# Designing an antibody against Vibrio TonB

A tryptophan, the only one in the target sequence, shares this site with hydrophobic and charged strand residues. The target is the energy transducer TonB from Vibrio, and the binder is an antibody Fv.

Target sequence: SQGGGAQLAGSGGPTPLATFQPQMPRKAAKAGIEKGVVLLEFTVNARGAVGDIKVLKEQPRRLGLGRAARKTVSKWIFKPKLVDGKPVSSRLSQEIEFSTN

Starting design: VH: EVKLVESGGGLVKPGGSLKLSCTASGIIFILSSLSWVRQIPEKRLEWVASISQRGSTDYPDSVKGRFTISRDNVRNILYLQMSSLRSEDTALYYCARLYWHDYWGQGTLVTVSS VL: DIVMTQAAFSNPVTLGTSASISCRSTKSLLKSDGTTYLYWYLQKPGQSPQLLIYQGTNLASGVPDRFSSSGSGTDFTLRISRVEAEDVGVYYCAQRDFDTATFGGGTKLEIK

Predicted starting complex, target first:
Amino acid sequence: SQGGGAQLAGSGGPTPLATFQPQMPRKAAKAGIEKGVVLLEFTVNARGAVGDIKVLKEQPRRLGLGRAARKTVSKWIFKPKLVDGKPVSSRLSQEIEFSTN
Amino acid sequence: EVKLVESGGGLVKPGGSLKLSCTASGIIFILSSLSWVRQIPEKRLEWVASISQRGSTDYPDSVKGRFTISRDNVRNILYLQMSSLRSEDTALYYCARLYWHDYWGQGTLVTVSS
Amino acid sequence: DIVMTQAAFSNPVTLGTSASISCRSTKSLLKSDGTTYLYWYLQKPGQSPQLLIYQGTNLASGVPDRFSSSGSGTDFTLRISRVEAEDVGVYYCAQRDFDTATFGGGTKLEIK
Repeated sequence: SQGGGAQLAGSGGPTPLATFQPQMPRKAAKAGIEKGVVLLEFTVNARGAVGDIKVLKEQPRRLGLGRAARKTVSKWIFKPKLVDGKPVSSRLSQEIEFSTN
Repeated sequence: EVKLVESGGGLVKPGGSLKLSCTASGIIFILSSLSWVRQIPEKRLEWVASISQRGSTDYPDSVKGRFTISRDNVRNILYLQMSSLRSEDTALYYCARLYWHDYWGQGTLVTVSS
Repeated sequence: DIVMTQAAFSNPVTLGTSASISCRSTKSLLKSDGTTYLYWYLQKPGQSPQLLIYQGTNLASGVPDRFSSSGSGTDFTLRISRVEAEDVGVYYCAQRDFDTATFGGGTKLEIK
């Protein structure tokens, strides 16, 4: 496969249980931004909680999107990856979308 | 590995309709914005539709009102419903995920001809 | 609306030498966040397009550093140093707004 992160659906990777979109930051909204995206890298632990969140990229930059994405994803819940039927901690990358709609 | 596979292309007469499908694996489908991009034979690439994870859609004027993008988040399938087809819609239609690392399918050929 | 313009053919080049491909937009691609939303793609014969350069000058993952992009808000150049046989194909510039794109007409790289 290509890409650096572990974006693995249907291959035994973590799957979303409770996810939601971030709100567009005020600074970005004032700048007229209607769409945005942040690439995060983070750990889903064996209980499905998110930790160790790292902002790798953001578009547009310097308008608070990375900080907002980190805050939002910290509250997400996943079904953890299973190895031999046992939940395990895993590291993945995921694009987080922002929209004014 | 990420795999996007288009299907549903074929020969259709002007004014006709066709529905394209794209199956996706190796991505978290419900957390992805997805697009259709077509390639006019031998040359031009043209974006024709996008759909966000929330279902918000966008189209260029060239296809607005004739094409409808949709998604089935249970089956992880992206669709493009094409109506009122014209000869200029003849193209190879790609399913794509356009971020910092793009994923593209191999395309499905739509030919609009009498 | 933004129009991206490219010549259909590059000047033919000898393997191992450099090539340049030009692209022009009708509007500045430099946005208020300081980012130029210019992208370059290569489509090799029989393949889907692959991303080479994103957001101005950044190399996409796995792309060799002999590819580079330069330019202003409306005039852009993709440079390929030490052209290799695998570099043959059609090069597209594009403006992107997240998940949408406006492509140039493509420039075919020719080898002498």

All structures and effects come from computation, without experimental confirmation. Numbering is sequential along each chain. Each mutant is compared with the parent sequence, the best design so far.

## Heavy-chain Ser56→Lys

Ser56, in CDR-H2, hydrogen-bonds to target Asn101. Is this mutant predicted to strengthen or weaken binding?

Prediction: Neither; binding stays about the same. Lysine only grazes Asn101, suggesting the hydrogen bond matters little.

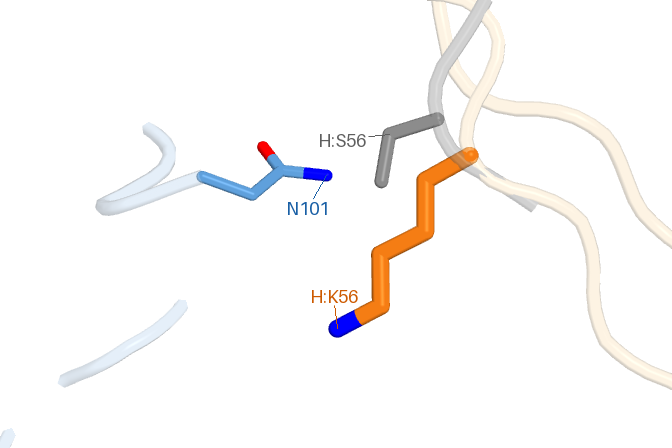
Heavy-chain Ser56→Lys, with the old side chain gray, the new one orange and target Asn101 blue. Only one of the repeated predictions is pictured each time, with dashes for its possible hydrogen bonds; the text counts only contacts that most of the models share.

## Light-chain Tyr37→His

Tyr37, in CDR-L1, rests against target Gln59. How would histidine change the interaction?

Prediction: It would strengthen it, and this mutant becomes the parent sequence. Histidine hardly touches Gln59, but light-chain Asp33 and Tyr54 gain hydrogen bonds to target Arg61 and Lys57, while some other contacts lapse. The smaller ring may let its neighbors settle.

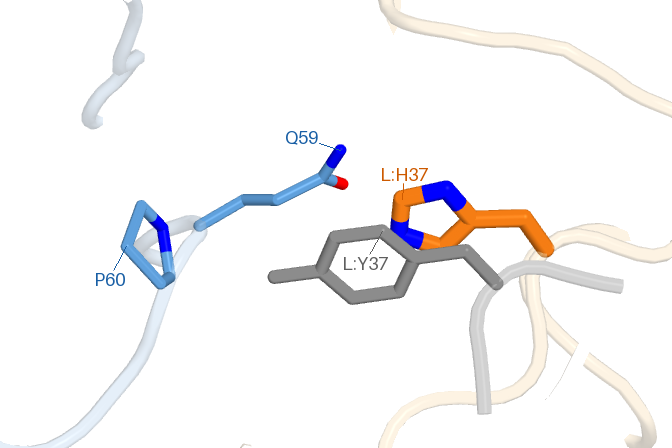
Light-chain Tyr37→His near target Gln59 and Pro60.

## Heavy-chain Ile30→Ser and light-chain Thr35→Glu

Ile30, in CDR-H1, packs against target Pro16; Thr35, in CDR-L1, brushes target Arg61. What would you expect from both replacements?

Prediction: Expect weaker binding, likely. Ser30 has no lasting contact, and Glu35 only skims target Gln59. Lost hydrophobic packing is a plausible cause, though neither replacement is isolated.

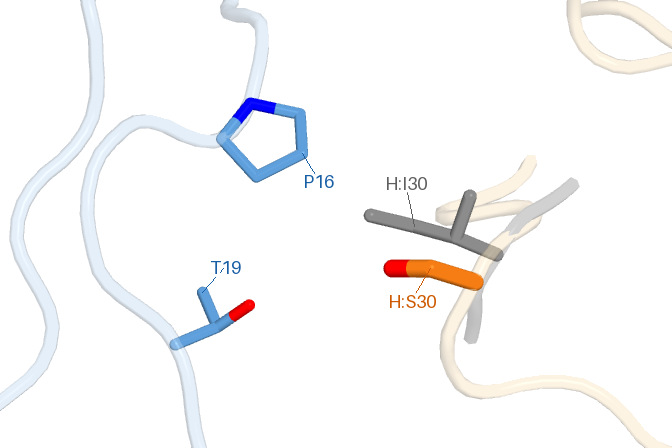
Heavy-chain Ile30→Ser near target Pro16 and Thr19.

## Heavy-chain Gln53→Tyr

Gln53, in CDR-H2, lies against target Glu97. With tyrosine as the only difference, would binding remain the same?

Prediction: No, it would decrease sharply. Tyrosine packs and hydrogen-bonds with target Gln21, Glu97 and Ser99, but heavy-chain Ile30 and Leu31 lose contacts with target Pro16 and Gln94. The ring may disturb the surrounding fit.

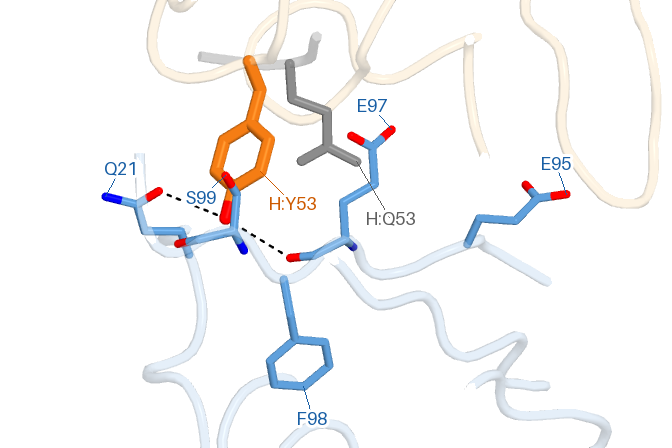
Heavy-chain Gln53→Tyr near target Gln21, Glu97 and Ser99.

## Heavy-chain Ser56→Asn and light-chain Thr35→Glu

Ser56 now has no stable target contact, and Thr35 brushes target Arg61. Is this pair predicted to strengthen or weaken binding?

Prediction: To strengthen it, and both replacements enter the parent sequence. Asn56 grazes target Ser99 and Asn101, while Glu35 forms a salt bridge with Arg61, which loses its hydrogen bonds to light-chain Asp33. Charge pairing may help, but the credit cannot be divided.

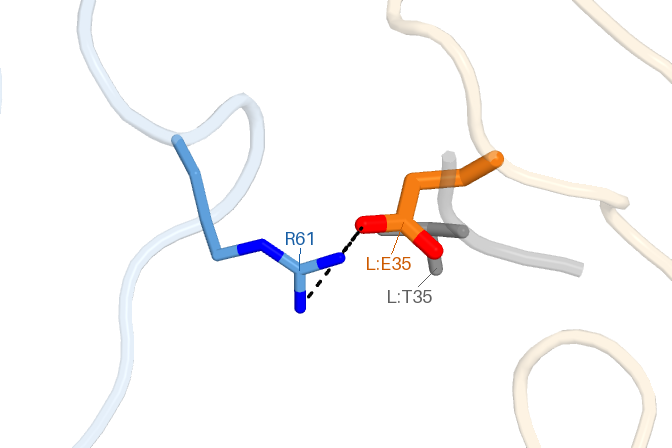
Light-chain Thr35→Glu beside target Arg61.

## Heavy-chain Gln53→Tyr and light-chain His37→Tyr

Gln53 packs against target Glu97, and His37 skims target Gln59. How would two tyrosines change the interaction?

Prediction: They would weaken it. Tyr53 stays against Glu97 and Tyr37 hydrogen-bonds to Gln59, but heavy-chain Arg54 loses its bond to the target Pro22 backbone. Either ring could be too bulky.

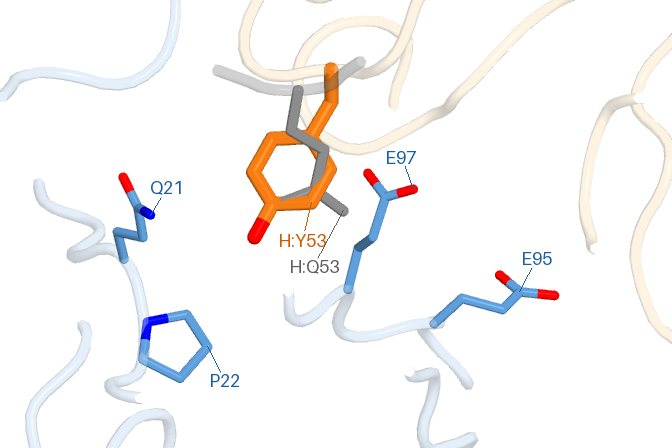
Heavy-chain Gln53→Tyr near target Gln21, Pro22 and Glu97.

## Heavy-chain Asp58→Tyr

Asp58, in CDR-H2, makes no lasting target contact. What would you expect from tyrosine?

Prediction: Expect much weaker binding, likely. Tyrosine also stays clear of the target, yet the binder shifts, and heavy-chain Ile30 and Leu31 leave target Pro16 and Gln94. The effect appears indirect, perhaps through loop shape.

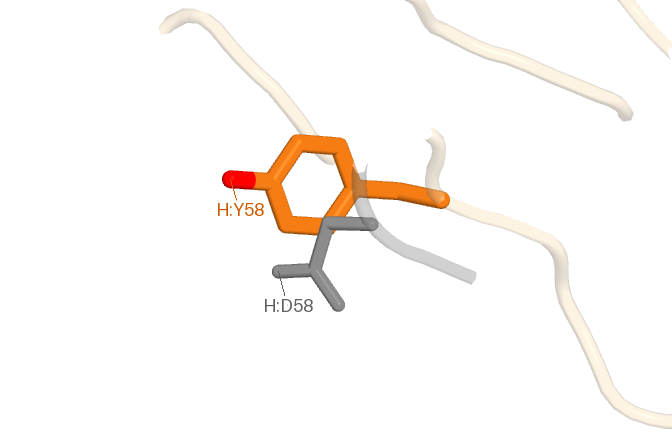
Heavy-chain Asp58→Tyr, with no target residue close enough to draw.

## Heavy-chain Gln53→Tyr and light-chain Ala60→Glu

Gln53 meets target Glu97; Ala60, in CDR-L2, has no regular target partner. With both replaced, would binding remain the same?

Prediction: No, it would fall steeply. Glu60 forms a salt bridge with target Lys57, and Tyr53 packs against target Gln21 and Glu97, but the heavy-chain Arg54 bond to target Pro22 disappears. The bridge apparently cannot offset the tyrosine.

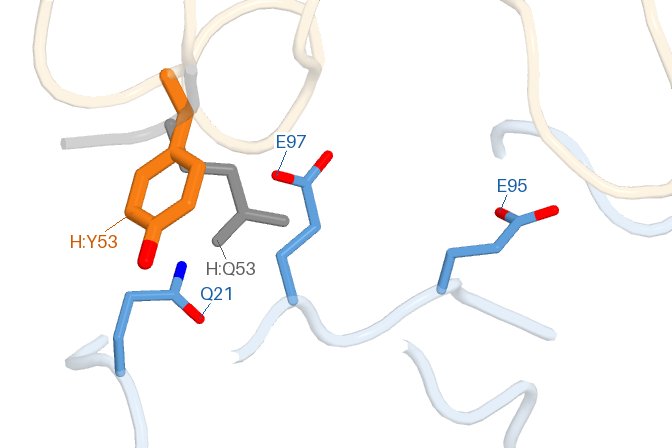
Heavy-chain Gln53→Tyr near target Gln21, Glu95 and Glu97.

## Light-chain Asn58→Gln

Asn58, in CDR-L2, lacks a consistent target contact. Is glutamine predicted to strengthen or weaken binding?

Prediction: Neither; binding is roughly unchanged. The longer amide gains no partner, which probably explains the tolerance.

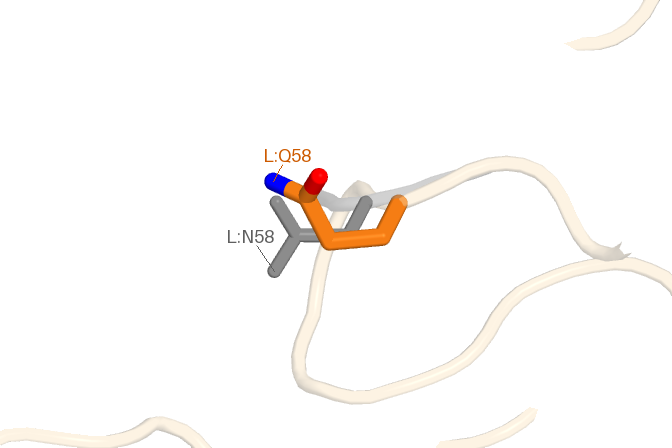
Light-chain Asn58→Gln, with no target residue within drawing range.

## Heavy-chain Gln53→Tyr and light-chain Asn58→Gln

Gln53 rests on target Glu97, while Asn58 has no firm contact. How would this pair change the interaction?

Prediction: It would weaken it. Tyr53 remains on Glu97, Gln58 brushes target Arg61, and heavy-chain Arg54 again releases target Pro22. Since Gln58 alone is neutral, tyrosine is the likelier cause.

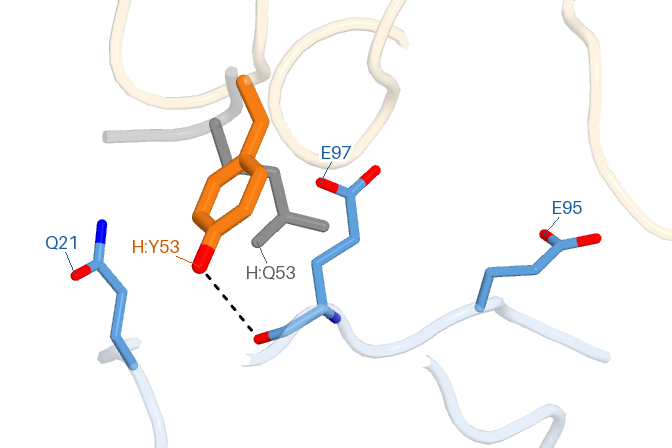
Heavy-chain Gln53→Tyr beside target Gln21, Glu95 and Glu97.

## Heavy-chain Gln53→Tyr

Gln53 still packs against target Glu97. What would you expect from tyrosine alone in the current parent sequence?

Prediction: Expect far weaker binding, probably. The ring contacts target Gln21 and Glu97, but hydrogen bonds from heavy-chain Arg54 to target Pro22 and light-chain Tyr54 to target Lys57 vanish. Bulk here seems to unsettle both chains.

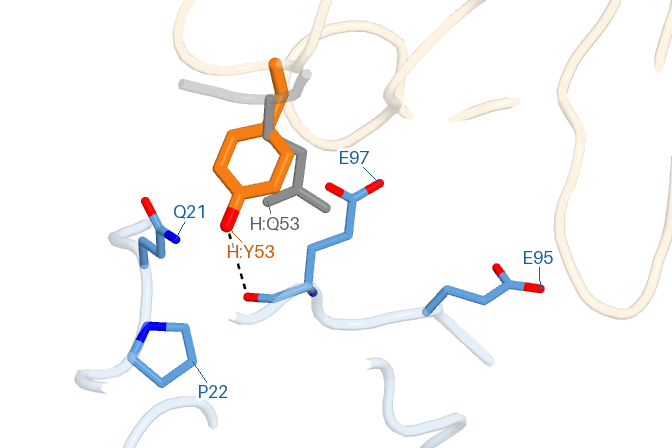
Heavy-chain Gln53→Tyr among target Gln21, Pro22, Glu95 and Glu97.

## Light-chain Tyr39→Phe

Tyr39, in CDR-L1, has no persistent target contact. With only its hydroxyl removed, would binding remain the same?

Prediction: No, it would drop greatly. Phenylalanine makes no contact either, but the binder shifts, separating heavy-chain Tyr99 from target Val37. The hydroxyl may support the antibody's own structure.

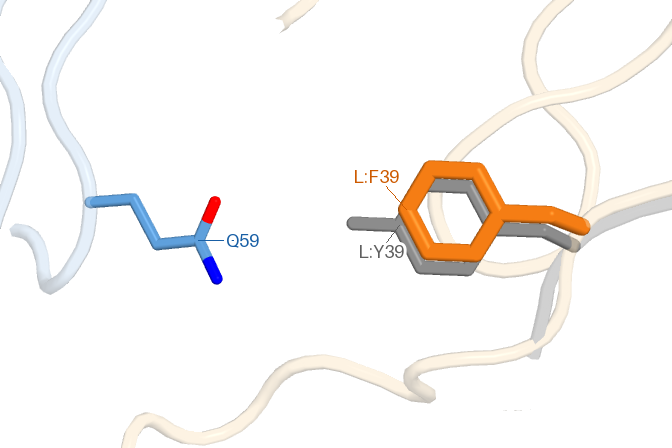
Light-chain Tyr39→Phe near target Gln59.

## Light-chain His37→Tyr and Ala60→Glu

His37 grazes target Gln59, and Ala60 has no steady partner. Is this mutant predicted to strengthen or weaken binding?

Prediction: To weaken it. Tyr37 likewise grazes Gln59, and Glu60 forms no salt bridge here. The contacts leave the loss unexplained, though it fits the earlier preference for histidine.

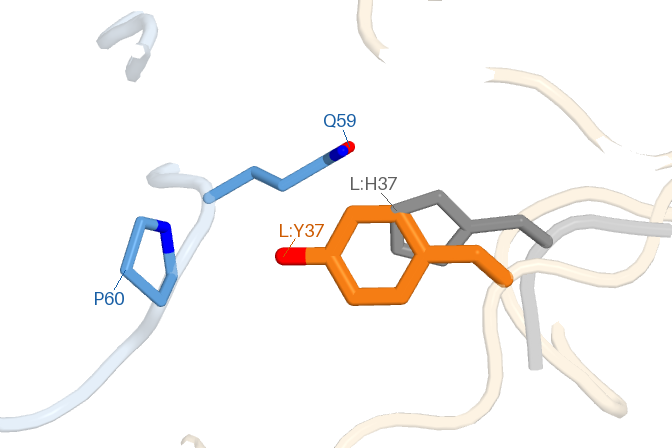
Light-chain His37→Tyr near target Gln59 and Pro60.

## Light-chain Tyr39→Gln

Tyr39 makes no lasting contact with TonB. How would glutamine change the interaction?

Prediction: It would weaken it greatly. Glutamine also lacks a target partner, so contacts offer no explanation. Taken with the phenylalanine mutant, this suggests that both ring and hydroxyl matter.

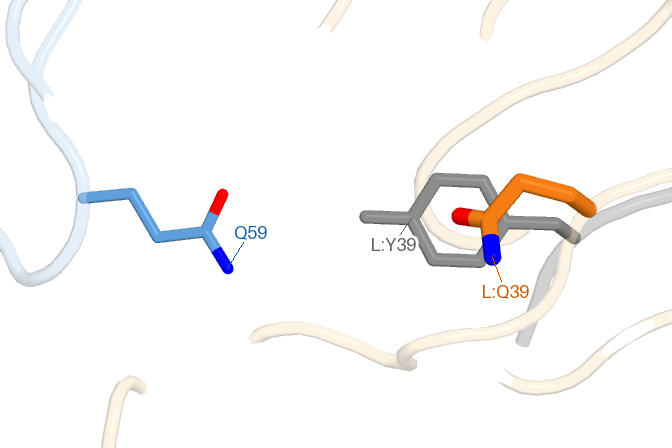
Light-chain Tyr39→Gln near target Gln59.

## Light-chain His37→Leu

His37 lightly touches target Gln59. What would you expect from leucine?

Prediction: Expect roughly unchanged binding. Leucine touches Gln59 just as lightly, and light-chain Asp33 regains hydrogen bonds to target Arg61. Being smaller than tyrosine may matter more here than polarity.

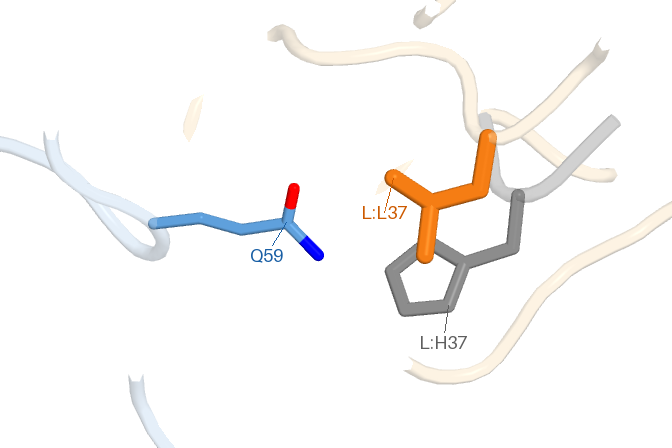
Light-chain His37→Leu beside target Gln59.

## Light-chain Asp97→Gly

Asp97, in CDR-L3, brushes target Lys35. With glycine as the only difference, would binding remain the same?

Prediction: No, it would decrease. Glycine loses that contact, and hydrogen bonds to target Gln94 and Lys57 lapse elsewhere. Lost charge attraction or a looser loop could be responsible.

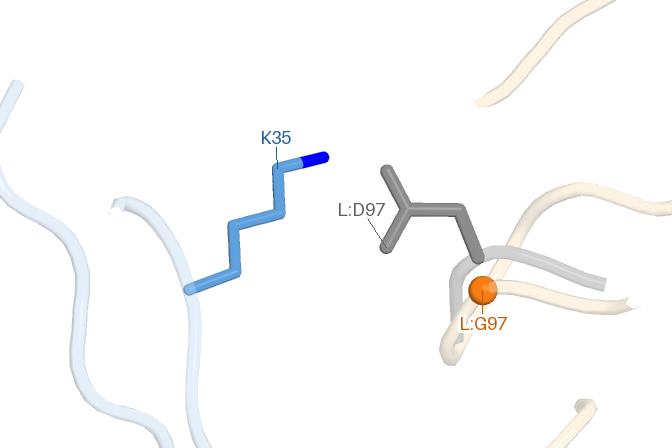
Light-chain Asp97→Gly near target Lys35.

## Heavy-chain Gln53→Arg and Asn56→Ser

Gln53 lies on target Glu97, and Asn56 skims target Ser99 and Asn101. Is this pair predicted to strengthen or weaken binding?

Prediction: To weaken it greatly. Arginine packs against target Gln21 instead of pairing with Glu97, Ser56 grazes Asn101, and the binder shifts. Arginine may be too large, like tyrosine, though its effect is not isolated.

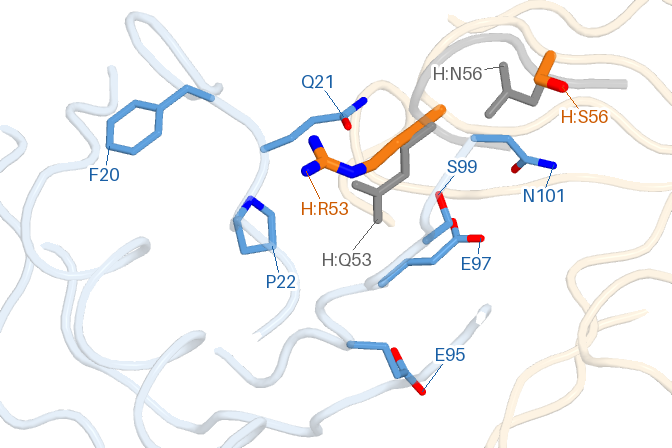
Heavy-chain Gln53→Arg and Asn56→Ser near target Gln21, Glu97, Ser99 and Asn101.

## The resulting design

The best design carries heavy-chain Ser56→Asn and light-chain Thr35→Glu and Tyr37→His. It is predicted to bind better than the start, with a confidently modelled interface.

Final sequence: VH: EVKLVESGGGLVKPGGSLKLSCTASGIIFILSSLSWVRQIPEKRLEWVASISQRGNTDYPDSVKGRFTISRDNVRNILYLQMSSLRSEDTALYYCARLYWHDYWGQGTLVTVSS VL: DIVMTQAAFSNPVTLGTSASISCRSTKSLLKSDGETHLYWYLQKPGQSPQLLIYQGTNLASGVPDRFSSSGSGTDFTLRISRVEAEDVGVYYCAQRDFDTATFGGGTKLEIK

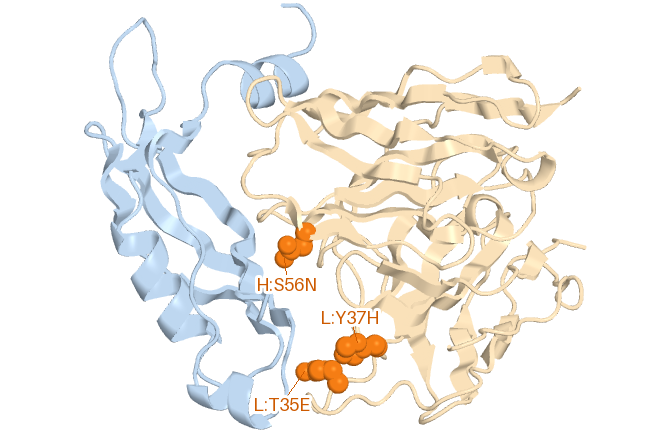
The final complex, with the target pale blue, the binder pale orange and changed side chains as orange spheres.

## What TonB wants from a binder

The predictions favor an aromatic center, although its residues are never varied here. Heavy-chain Tyr99 and Trp100 and light-chain Phe98 converge on target Val37 and cover the surrounding strands. Hydrophobic heavy-chain Ile28 and Ile30 meet target Pro16, and Leu31 meets target Trp76.

Around this center, the models favor complementary charges: heavy-chain Arg97 with target Glu95, light-chain Asp99 with target Lys35, and light-chain Glu35 with target Arg61. Hydrogen bonds join heavy-chain Arg54 to the target backbone, and light-chain Tyr54 and Gln55 to target Lys57 and Gln59.

The predictions also favor histidine or leucine at light-chain position 37 and glutamine at heavy-chain position 53. They argue against larger side chains at either, even when these add contacts, and against replacing heavy-chain Asp58 or light-chain Tyr39 and Asp97 merely because they make little contact with TonB.